# Side-chain replacements in a minibinder against phosphoribosylglycinamide formyltransferase

The target is a bacterial phosphoribosylglycinamide formyltransferase.

Target sequence: MKKIVVFTSGNGSNFEAILQAIEDKTLVAQVVGLICDHADAYCLTRAKNRSIQTALFLRKDFTDKAQMDEAIANQCQIWQAEWLVLAGYMRLISNPILQRYPKHIVNIHPSLLPLYRGKDAIGQAIAAGEKTMGISIHYVDEGMDTGEIIAQFPFEVLEGEDRHTIETRLHALEHKVYPAVLRQLMEENT

Starting binder sequence: SLKEKLLKEAKELAKTDEYLKLLLEMYEKGKTEREFIREVAKRGIIPDVKDSRFAREFLKARQ

Co-folded model of the target and the binder:
Amino acid sequence: MKKIVVFTSGNGSNFEAILQAIEDKTLVAQVVGLICDHADAYCLTRAKNRSIQTALFLRKDFTDKAQMDEAIANQCQIWQAEWLVLAGYMRLISNPILQRYPKHIVNIHPSLLPLYRGKDAIGQAIAAGEKTMGISIHYVDEGMDTGEIIAQFPFEVLEGEDRHTIETRLHALEHKVYPAVLRQLMEENT
Amino acid sequence: SLKEKLLKEAKELAKTDEYLKLLLEMYEKGKTEREFIREVAKRGIIPDVKDSRFAREFLKARQ
Repeated sequence: MKKIVVFTSGNGSNFEAILQAIEDKTLVAQVVGLICDHADAYCLTRAKNRSIQTALFLRKDFTDKAQMDEAIANQCQIWQAEWLVLAGYMRLISNPILQRYPKHIVNIHPSLLPLYRGKDAIGQAIAAGEKTMGISIHYVDEGMDTGEIIAQFPFEVLEGEDRHTIETRLHALEHKVYPAVLRQLMEENT
Repeated sequence: SLKEKLLKEAKELAKTDEYLKLLLEMYEKGKTEREFIREVAKRGIIPDVKDSRFAREFLKARQ
């Protein structure tokens, strides 16, 4: 059974979807911890409700990002993590983490990469008038959303849909596909 | 060649796989990757991970 650590900055709806897939046995894995960088994030409540260990790393408590990521990497190793799963984590992963988990760090991004890298990809695509949007799941490297793509899942924006409806549909797709990609990756690496 | 191996494999998988059948059909018609992605979205096809990764290898090899 693969040991995973989830990284989340906020609500943690993808974290919740991963937990549900484990409970339903469609994903065979153990979440050994949650890394969070915001004290008020709802993902912490989700972890508490399932007795999942959490570790909070506030940027202000560290001299720089590298020192913060060193502490995070140490915690992941204490938990014996084999995979790091970014699920709404809003910070760039830097070398202290990258060097310890080569090809074992994955992220989900709400665009058809390489389009709309970075913050608010959904808003960028809507502003561009995109009729086809989607989700990319990729390995994490030094760049922002630049790592090797594992899988992509397009979906059509319907005429007249507002942003809220698009976000709701897109997040529902994320909740379906992210656990499925994780399942396949972990089965391949057994 | 890798391109030839992937094409042969796509033809075999397309017999029972809607997503890979579409990939092959659009490739043979000279459609772009973007046109394929749009058609997948329009049809509401959600590929599994293995198919999504195969399609990416297939499309990468033709470039």

All structures and binding effects described here are computed predictions, not laboratory measurements.

## Round 1

Two replacements are made in binder helix 3: R to K at position 34 and A to I at position 41. The variant is predicted to bind worse than the starting design, which remains the parent sequence.

Binder R34 only grazes target L115 and E130, whereas binder A41 sits against target P154, F155 and E156. The variant cannot be placed reliably on the target. A branched isoleucine may be too large for the alanine's space, though the two replacements are not tested separately.

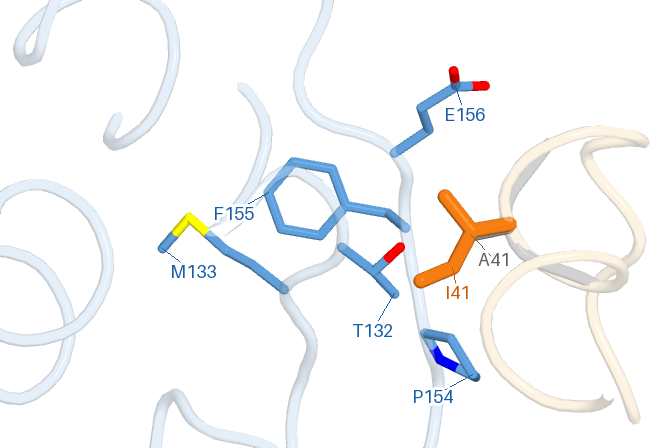
A to I at position 41, overlaid on the parent's pose, with the old side chain gray, the new one orange and target T132, M133, P154, F155 and E156 blue. In every panel, a dashed line is a polar contact in that particular model; the text counts only contacts that most of the models share.

## Round 2

The binder loop takes I to P at position 46 and P to D at position 47, and helix 4 takes R to E at position 56. The result is a large predicted loss, and the parent sequence stands.

In the parent, binder I46 lightly touches target L173, and binder P47 brushes target Q152 and F153. Binder R56 lies against target I149 and hydrogen-bonds to target Q152. No dependable complex emerges for the variant. Moving the proline could reshape the loop, and glutamate cannot donate hydrogen bonds as arginine does.

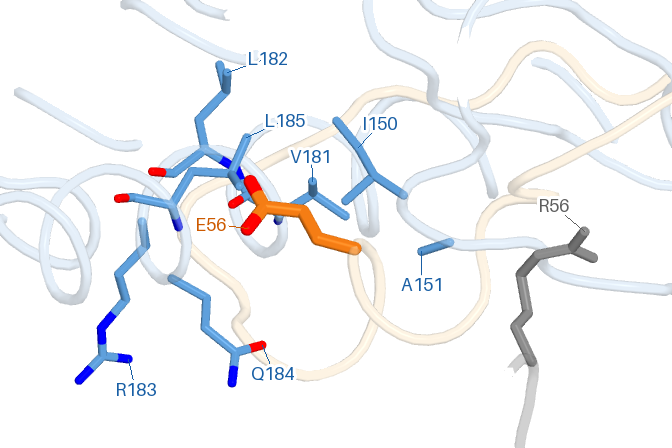
R to E at position 56, overlaid on the parent's pose, with target I150, A151 and V181 through L185.

## Round 3

Binder helix 4 receives R to K at position 53 and E to K at position 57. This variant scores far above the parent sequence and takes its place.

Binder R53 lies against target I150 and forms a salt bridge with target E188, while the new lysine only just reaches E188. Position 57 has no lasting target contact in either form. The gains appear elsewhere: binder I46 settles against target F153, and binder V49 meets target I150 and hydrogen-bonds through its backbone to target Q184. The pair may let the loop and the start of helix 4 sit more snugly, but neither replacement can be credited alone.

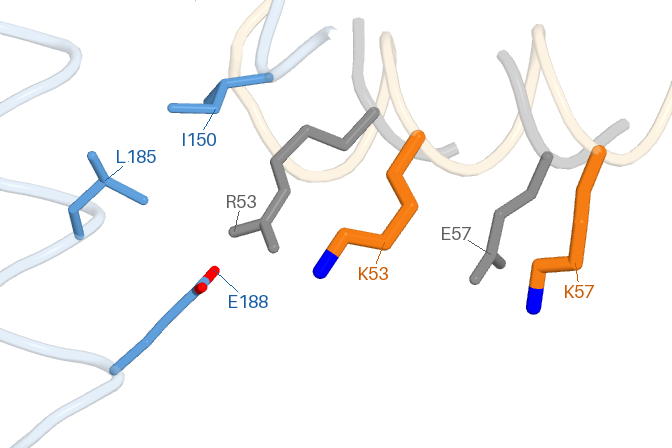
R to K at position 53 and E to K at position 57, with target I150, L185 and E188.

## Round 4

This round combines K to D at position 42 in helix 3, P to A at position 47 in the loop and S to K at position 52 in helix 4. The predicted effect is strongly negative, so none is kept.

Binder K42, P47 and S52 rest against target E156, F153 and A151, respectively. The variant's placement is uncertain, and each replacement offers a possible cause. Aspartate brings a negative charge toward a glutamate, alanine gives up a rigid ring beside an aromatic side chain, and lysine adds length and charge at a close contact.

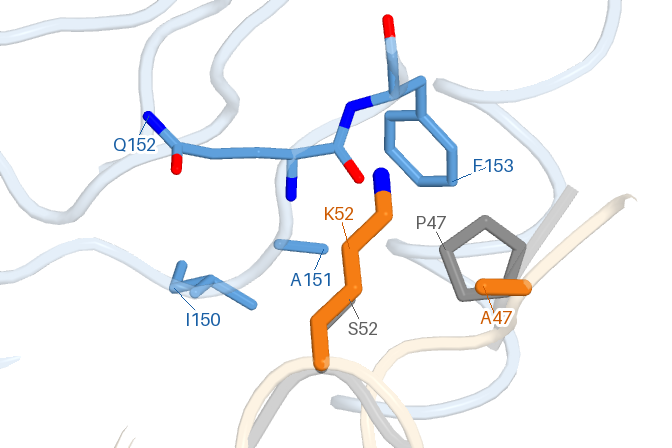
S to K at position 52 and P to A at position 47, overlaid on the parent's pose, with target I150 through F153.

## Round 5

The replacements are I to V at position 37 in helix 3 and R to K at position 56 in helix 4. Together they are expected to hurt binding greatly, and both are dropped.

Binder I37 leans on target P154. Binder R56 now hydrogen-bonds to the backbone of target I149 and I150 while lying along I149. The variant has no trustworthy bound arrangement. Although both replacements are conservative, valine may fall short of the proline, and lysine keeps the charge without arginine's broad array of hydrogen-bond donors.

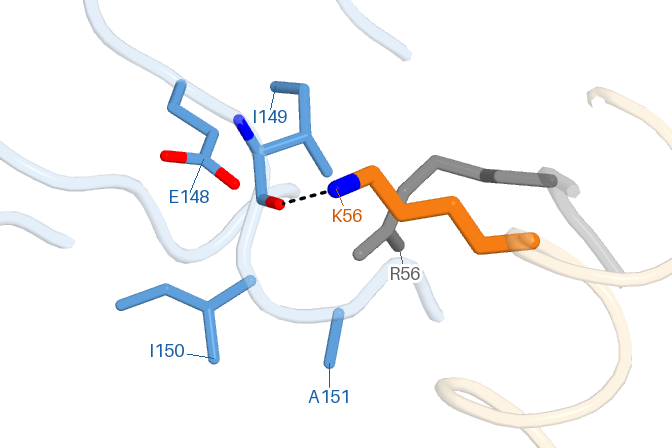
R to K at position 56, with target E148, I149, I150 and A151.

## Round 6

The only replacement is D to S at position 48, in the binder loop. It scores far below the parent sequence and is discarded.

Binder D48 makes only glancing contact with target Q184, and serine has no steady partner. Nearby, binder I46 loses target F153 and K176, and binder V49 loses target I150. New salt bridges join binder R34 to target E130 and binder K53 to target E188, and the backbone of binder K50 hydrogen-bonds to target Q184. These polar gains apparently do not offset the lost packing, which suggests that the aspartate helps hold the loop in shape.

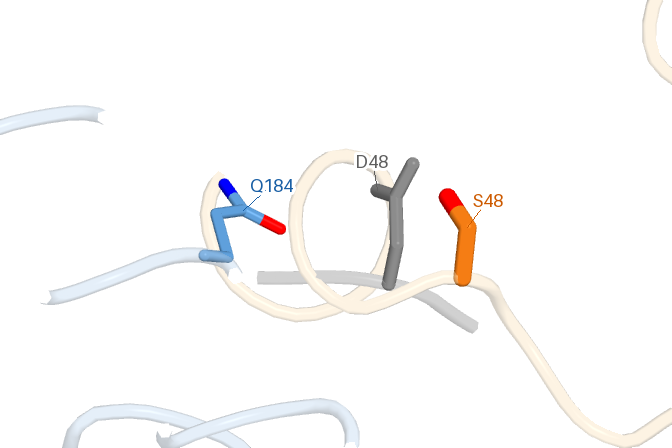
D to S at position 48, with target Q184.

## Round 7

Helix 3 takes R to K at position 38, A to Y at position 41 and K to E at position 42. Predicted binding is much worse, leaving the parent sequence unchanged.

Binder R38 only skims target T132, but binder A41 fits against target P154 through E156, and binder K42 lies beside that same E156. The variant finds no convincing position on the target. Crowding by tyrosine and repulsion between glutamates are both plausible causes.

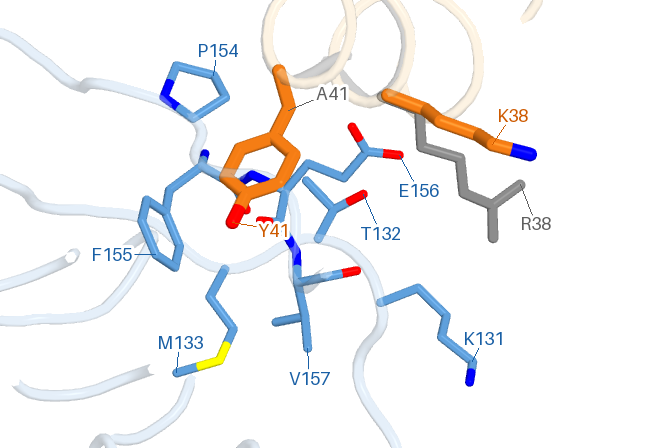
A to Y at position 41 and R to K at position 38, overlaid on the parent's pose, with target K131 through M133 and P154 through V157.

## Round 8

The variant carries R to H at position 38 in helix 3, I to M at position 46 in the loop and V to S at position 49 in helix 4. A large predicted loss follows, and the set is not carried forward.

Binder R38 is marginal to the interface, while binder I46 contacts target F153, L173 and K176, and binder V49 nestles among target I150, V181 and Q184. The new contacts cannot be assigned with confidence. A small, polar serine seems poorly suited to the valine's mostly hydrophobic site, although the other replacements may contribute.

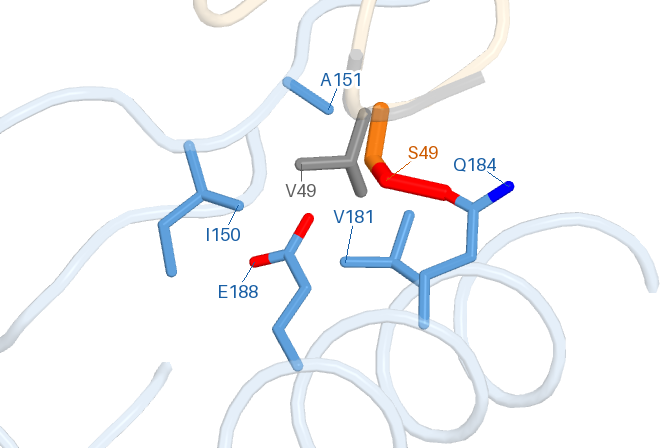
V to S at position 49, with target I150, A151, V181, Q184 and E188.

## Round 9

I to M at position 37 in helix 3 is paired with R to G at position 56 in helix 4. The pair scores far below the parent sequence, which is retained.

Binder M37 keeps the isoleucine's contact with target P154 and also reaches target L112 and Q152. Binder G56, however, loses the arginine's hold on target I149 and I150. Binder K42 parts from target E156, and binder I46 from target F153 and K176. Binder V49, K50 and K53 gain contacts with target A180, Q184 and E188, respectively. The lost hydrogen bonds and glycine's tendency to loosen helices may outweigh these additions, and the effect of methionine alone is unknown.

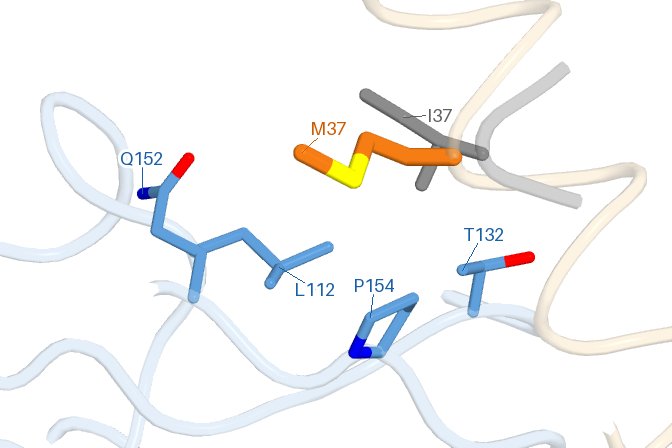
I to M at position 37, with target L112, T132, Q152 and P154.

## Round 10

The loop receives P to F at position 47. This is predicted to bind much worse, so the proline stays.

Binder P47 rests on target F153, and with phenylalanine there is no well-defined complex. Hydrophobicity alone appears insufficient here. Proline probably supplies a compact shape and a backbone constraint that the larger aromatic residue lacks.

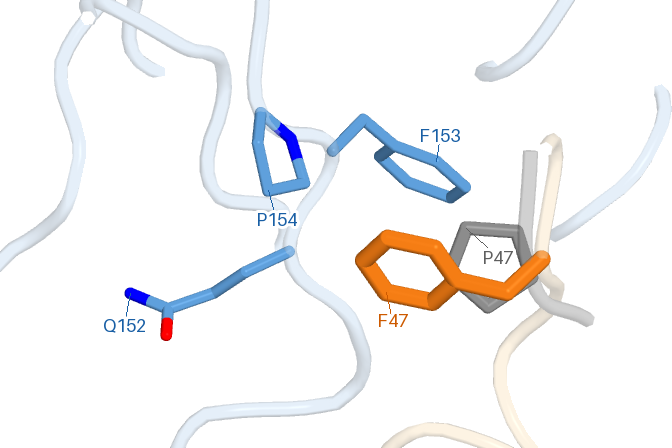
P to F at position 47, overlaid on the parent's pose, with target Q152, F153 and P154.

## Round 11

D to S at position 48 in the loop is combined with D to P at position 51 in helix 4. The predicted effect is strongly negative, and neither is adopted.

Binder D48 just brushes target Q184 and binder D51 has no persistent target contact, yet the variant cannot be positioned reliably. Direct contacts do not explain this. The serine alone produces a large predicted loss in round 6, so the proline's share is unclear.

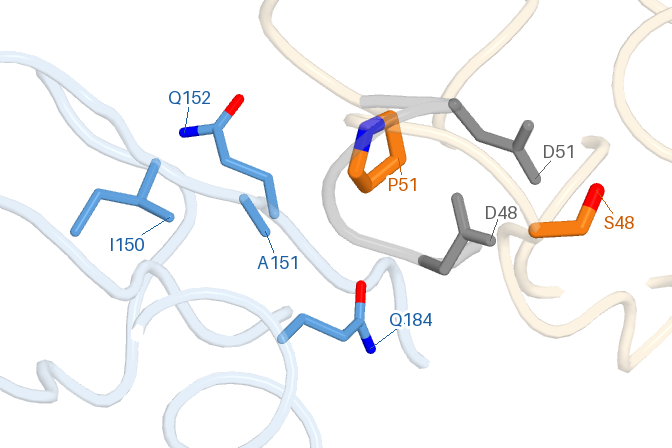
D to P at position 51 and D to S at position 48, overlaid on the parent's pose, with target I150, A151, Q152 and Q184.

## Round 12

Helix 3 takes K to N at position 42. The variant scores far below the parent sequence and is set aside.

Binder K42 lies against target E156, while the asparagine variant has no clear binding mode. A long, positive side chain may suit this acidic neighbor, and asparagine is also less favorable in a helix. Either reading fits the losses in the variants carrying aspartate or glutamate here, though helix preference explains glutamate poorly.

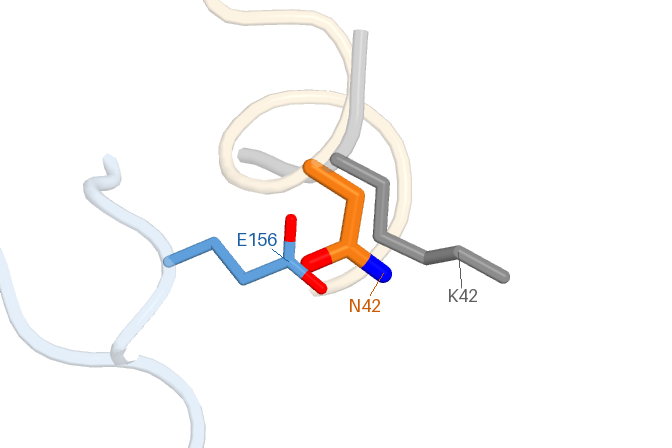
K to N at position 42, overlaid on the parent's pose, with target E156.

## Round 13

A to Y at position 41 in helix 3 is now made alone. It brings a large predicted loss, and alanine is retained.

The methyl group of binder A41 tucks against target P154, F155 and E156, whereas tyrosine yields no reliable fit. This replacement is thus sufficient for a loss without its partners from round 7. Taken with the isoleucine variant in round 1, it suggests that the helix approaches the target strand too closely for a bulky residue.

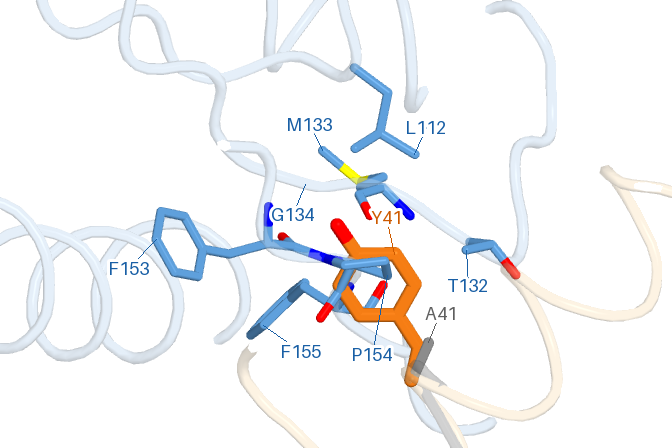
A to Y at position 41, overlaid on the parent's pose, with target L112, T132 through G134 and F153 through F155.

## Round 14

Helix 4 takes S to Q at position 52. The variant is predicted to bind better and becomes the parent sequence.

Binder S52 touches target A151. Glutamine keeps that contact, extends along target Q152 and hydrogen-bonds to its backbone, although binder R56 loses its packing against target I149. A neutral amide on a longer side chain seems well suited to reaching the backbone of this strand. The lysine in round 4 has the length but lacks the amide.

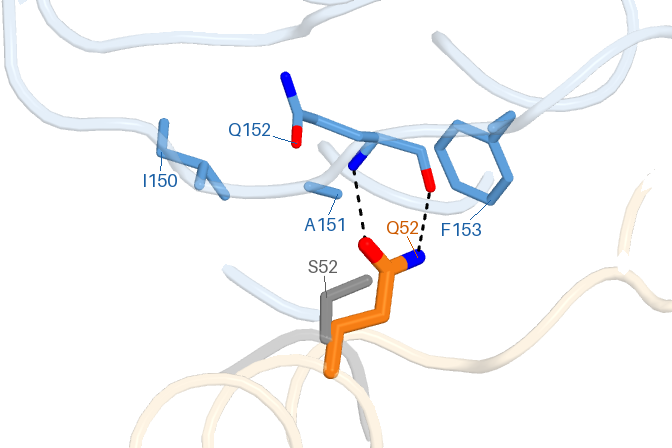
S to Q at position 52, with target I150, A151, Q152 and F153.

## Round 15

The replacements are V to E at position 40 in helix 3 and R to L at position 56 in helix 4. They are expected to hurt binding severely, so the parent sequence stands.

Binder V40 sits against target P154, and binder R56 hydrogen-bonds to the backbone of target I150. The variant's bound position is unresolved. Glutamate would put a charge against a nonpolar ring, and a leucine side chain cannot form the hydrogen bond, so either could be responsible.

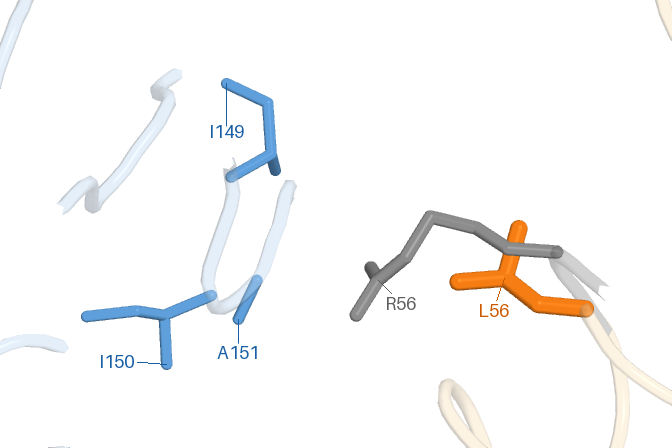
R to L at position 56, with target I149, I150 and A151.

## Round 16

This round makes E to D at position 35 in helix 3, I to L at position 46 in the loop and K to R at position 53 in helix 4. The outcome is a predicted gain, and all three enter the parent sequence.

Position 35 has no steady target contact before or after. Binder I46 contacts target F153 and K176 at this stage, and leucine adds target L173 and V177. Binder K53 has no lasting partner, whereas the restored arginine forms a salt bridge with target E188. Fuller hydrophobic packing and the charge pair could both help, but their contributions are not separated.

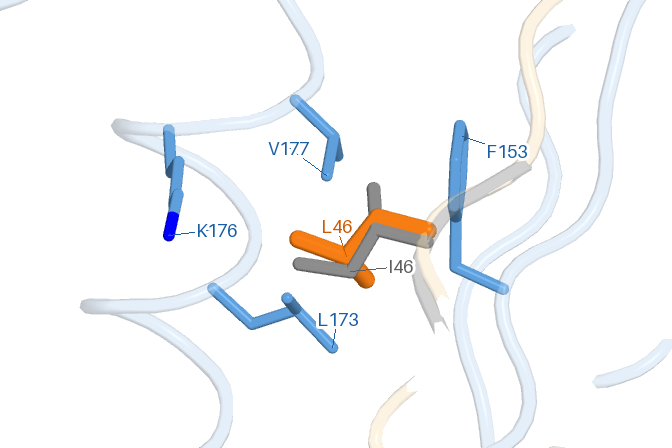
I to L at position 46, with target F153, L173, K176 and V177.

## Round 17

Helix 4 receives V to N at position 49 and R to Y at position 56. The variant scores far below the parent sequence and is not kept.

Binder N49 preserves the valine's contact and backbone hydrogen bond with target Q184 and adds a hydrogen bond to the backbone of target V181. It gives up the nonpolar packing against target I150 and V181. Binder Y56 loses the arginine's bond to target I150 without finding another steady contact, and binder L46 loses target L173. The new hydrogen bond appears too little to compensate.

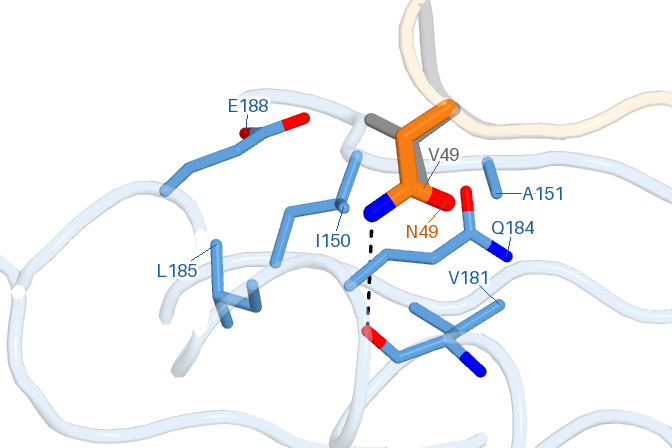
V to N at position 49, with target I150, A151, V181, Q184, L185 and E188.

## The final design

The best design is the one from round 16, which is predicted to bind far better than the start. It carries E to D at position 35, I to L at position 46, S to Q at position 52 and E to K at position 57. Position 53 is back to its original arginine.

Final binder sequence: SLKEKLLKEAKELAKTDEYLKLLLEMYEKGKTERDFIREVAKRGILPDVKDQRFARKFLKARQ

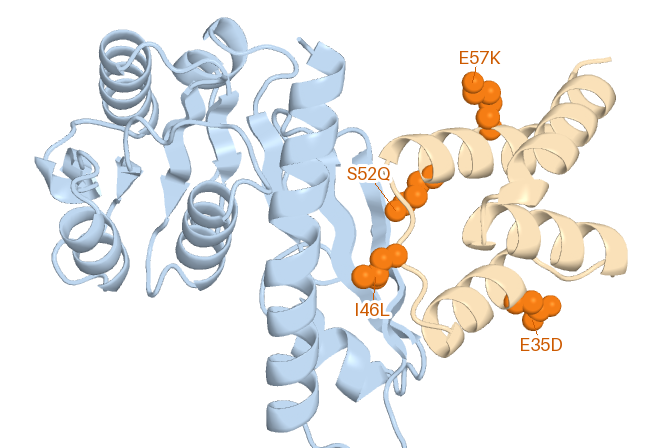
The whole final complex, with the target pale blue, the binder pale orange and the side chains that differ from the start as orange spheres.

## What the predictions favor against this target

Along target P154 through E156, the predictions favor a closely fitting nonpolar face on binder helix 3: I37, V40 and a small A41, with lysine beside them at position 42. In the binder loop, they favor leucine at position 46, between target F153 and the helix bearing L173, K176 and V177. Binder P47 and D48 are best retained, probably for the loop's shape.

On binder helix 4, the favored pattern is a hydrophobic V49 against target I150 and V181, a glutamine at position 52 reaching the backbone of target Q152, and an arginine at position 56 reaching the backbone of target I150. Every variant lacking that arginine scores far lower, though each also carries another replacement. Binder K50 and R53 meet target E188, but a salt bridge there also appears in losing variants and is not sufficient by itself.

The clearest things to avoid, each tested alone, are an aromatic residue at binder position 41 (tyrosine) or 47 (phenylalanine), asparagine at 42 and serine at 48. Combined replacements also argue against acidic residues at 40 or 42, polar residues at 49, and trading the packing at 46 and 49 for extra polar contacts.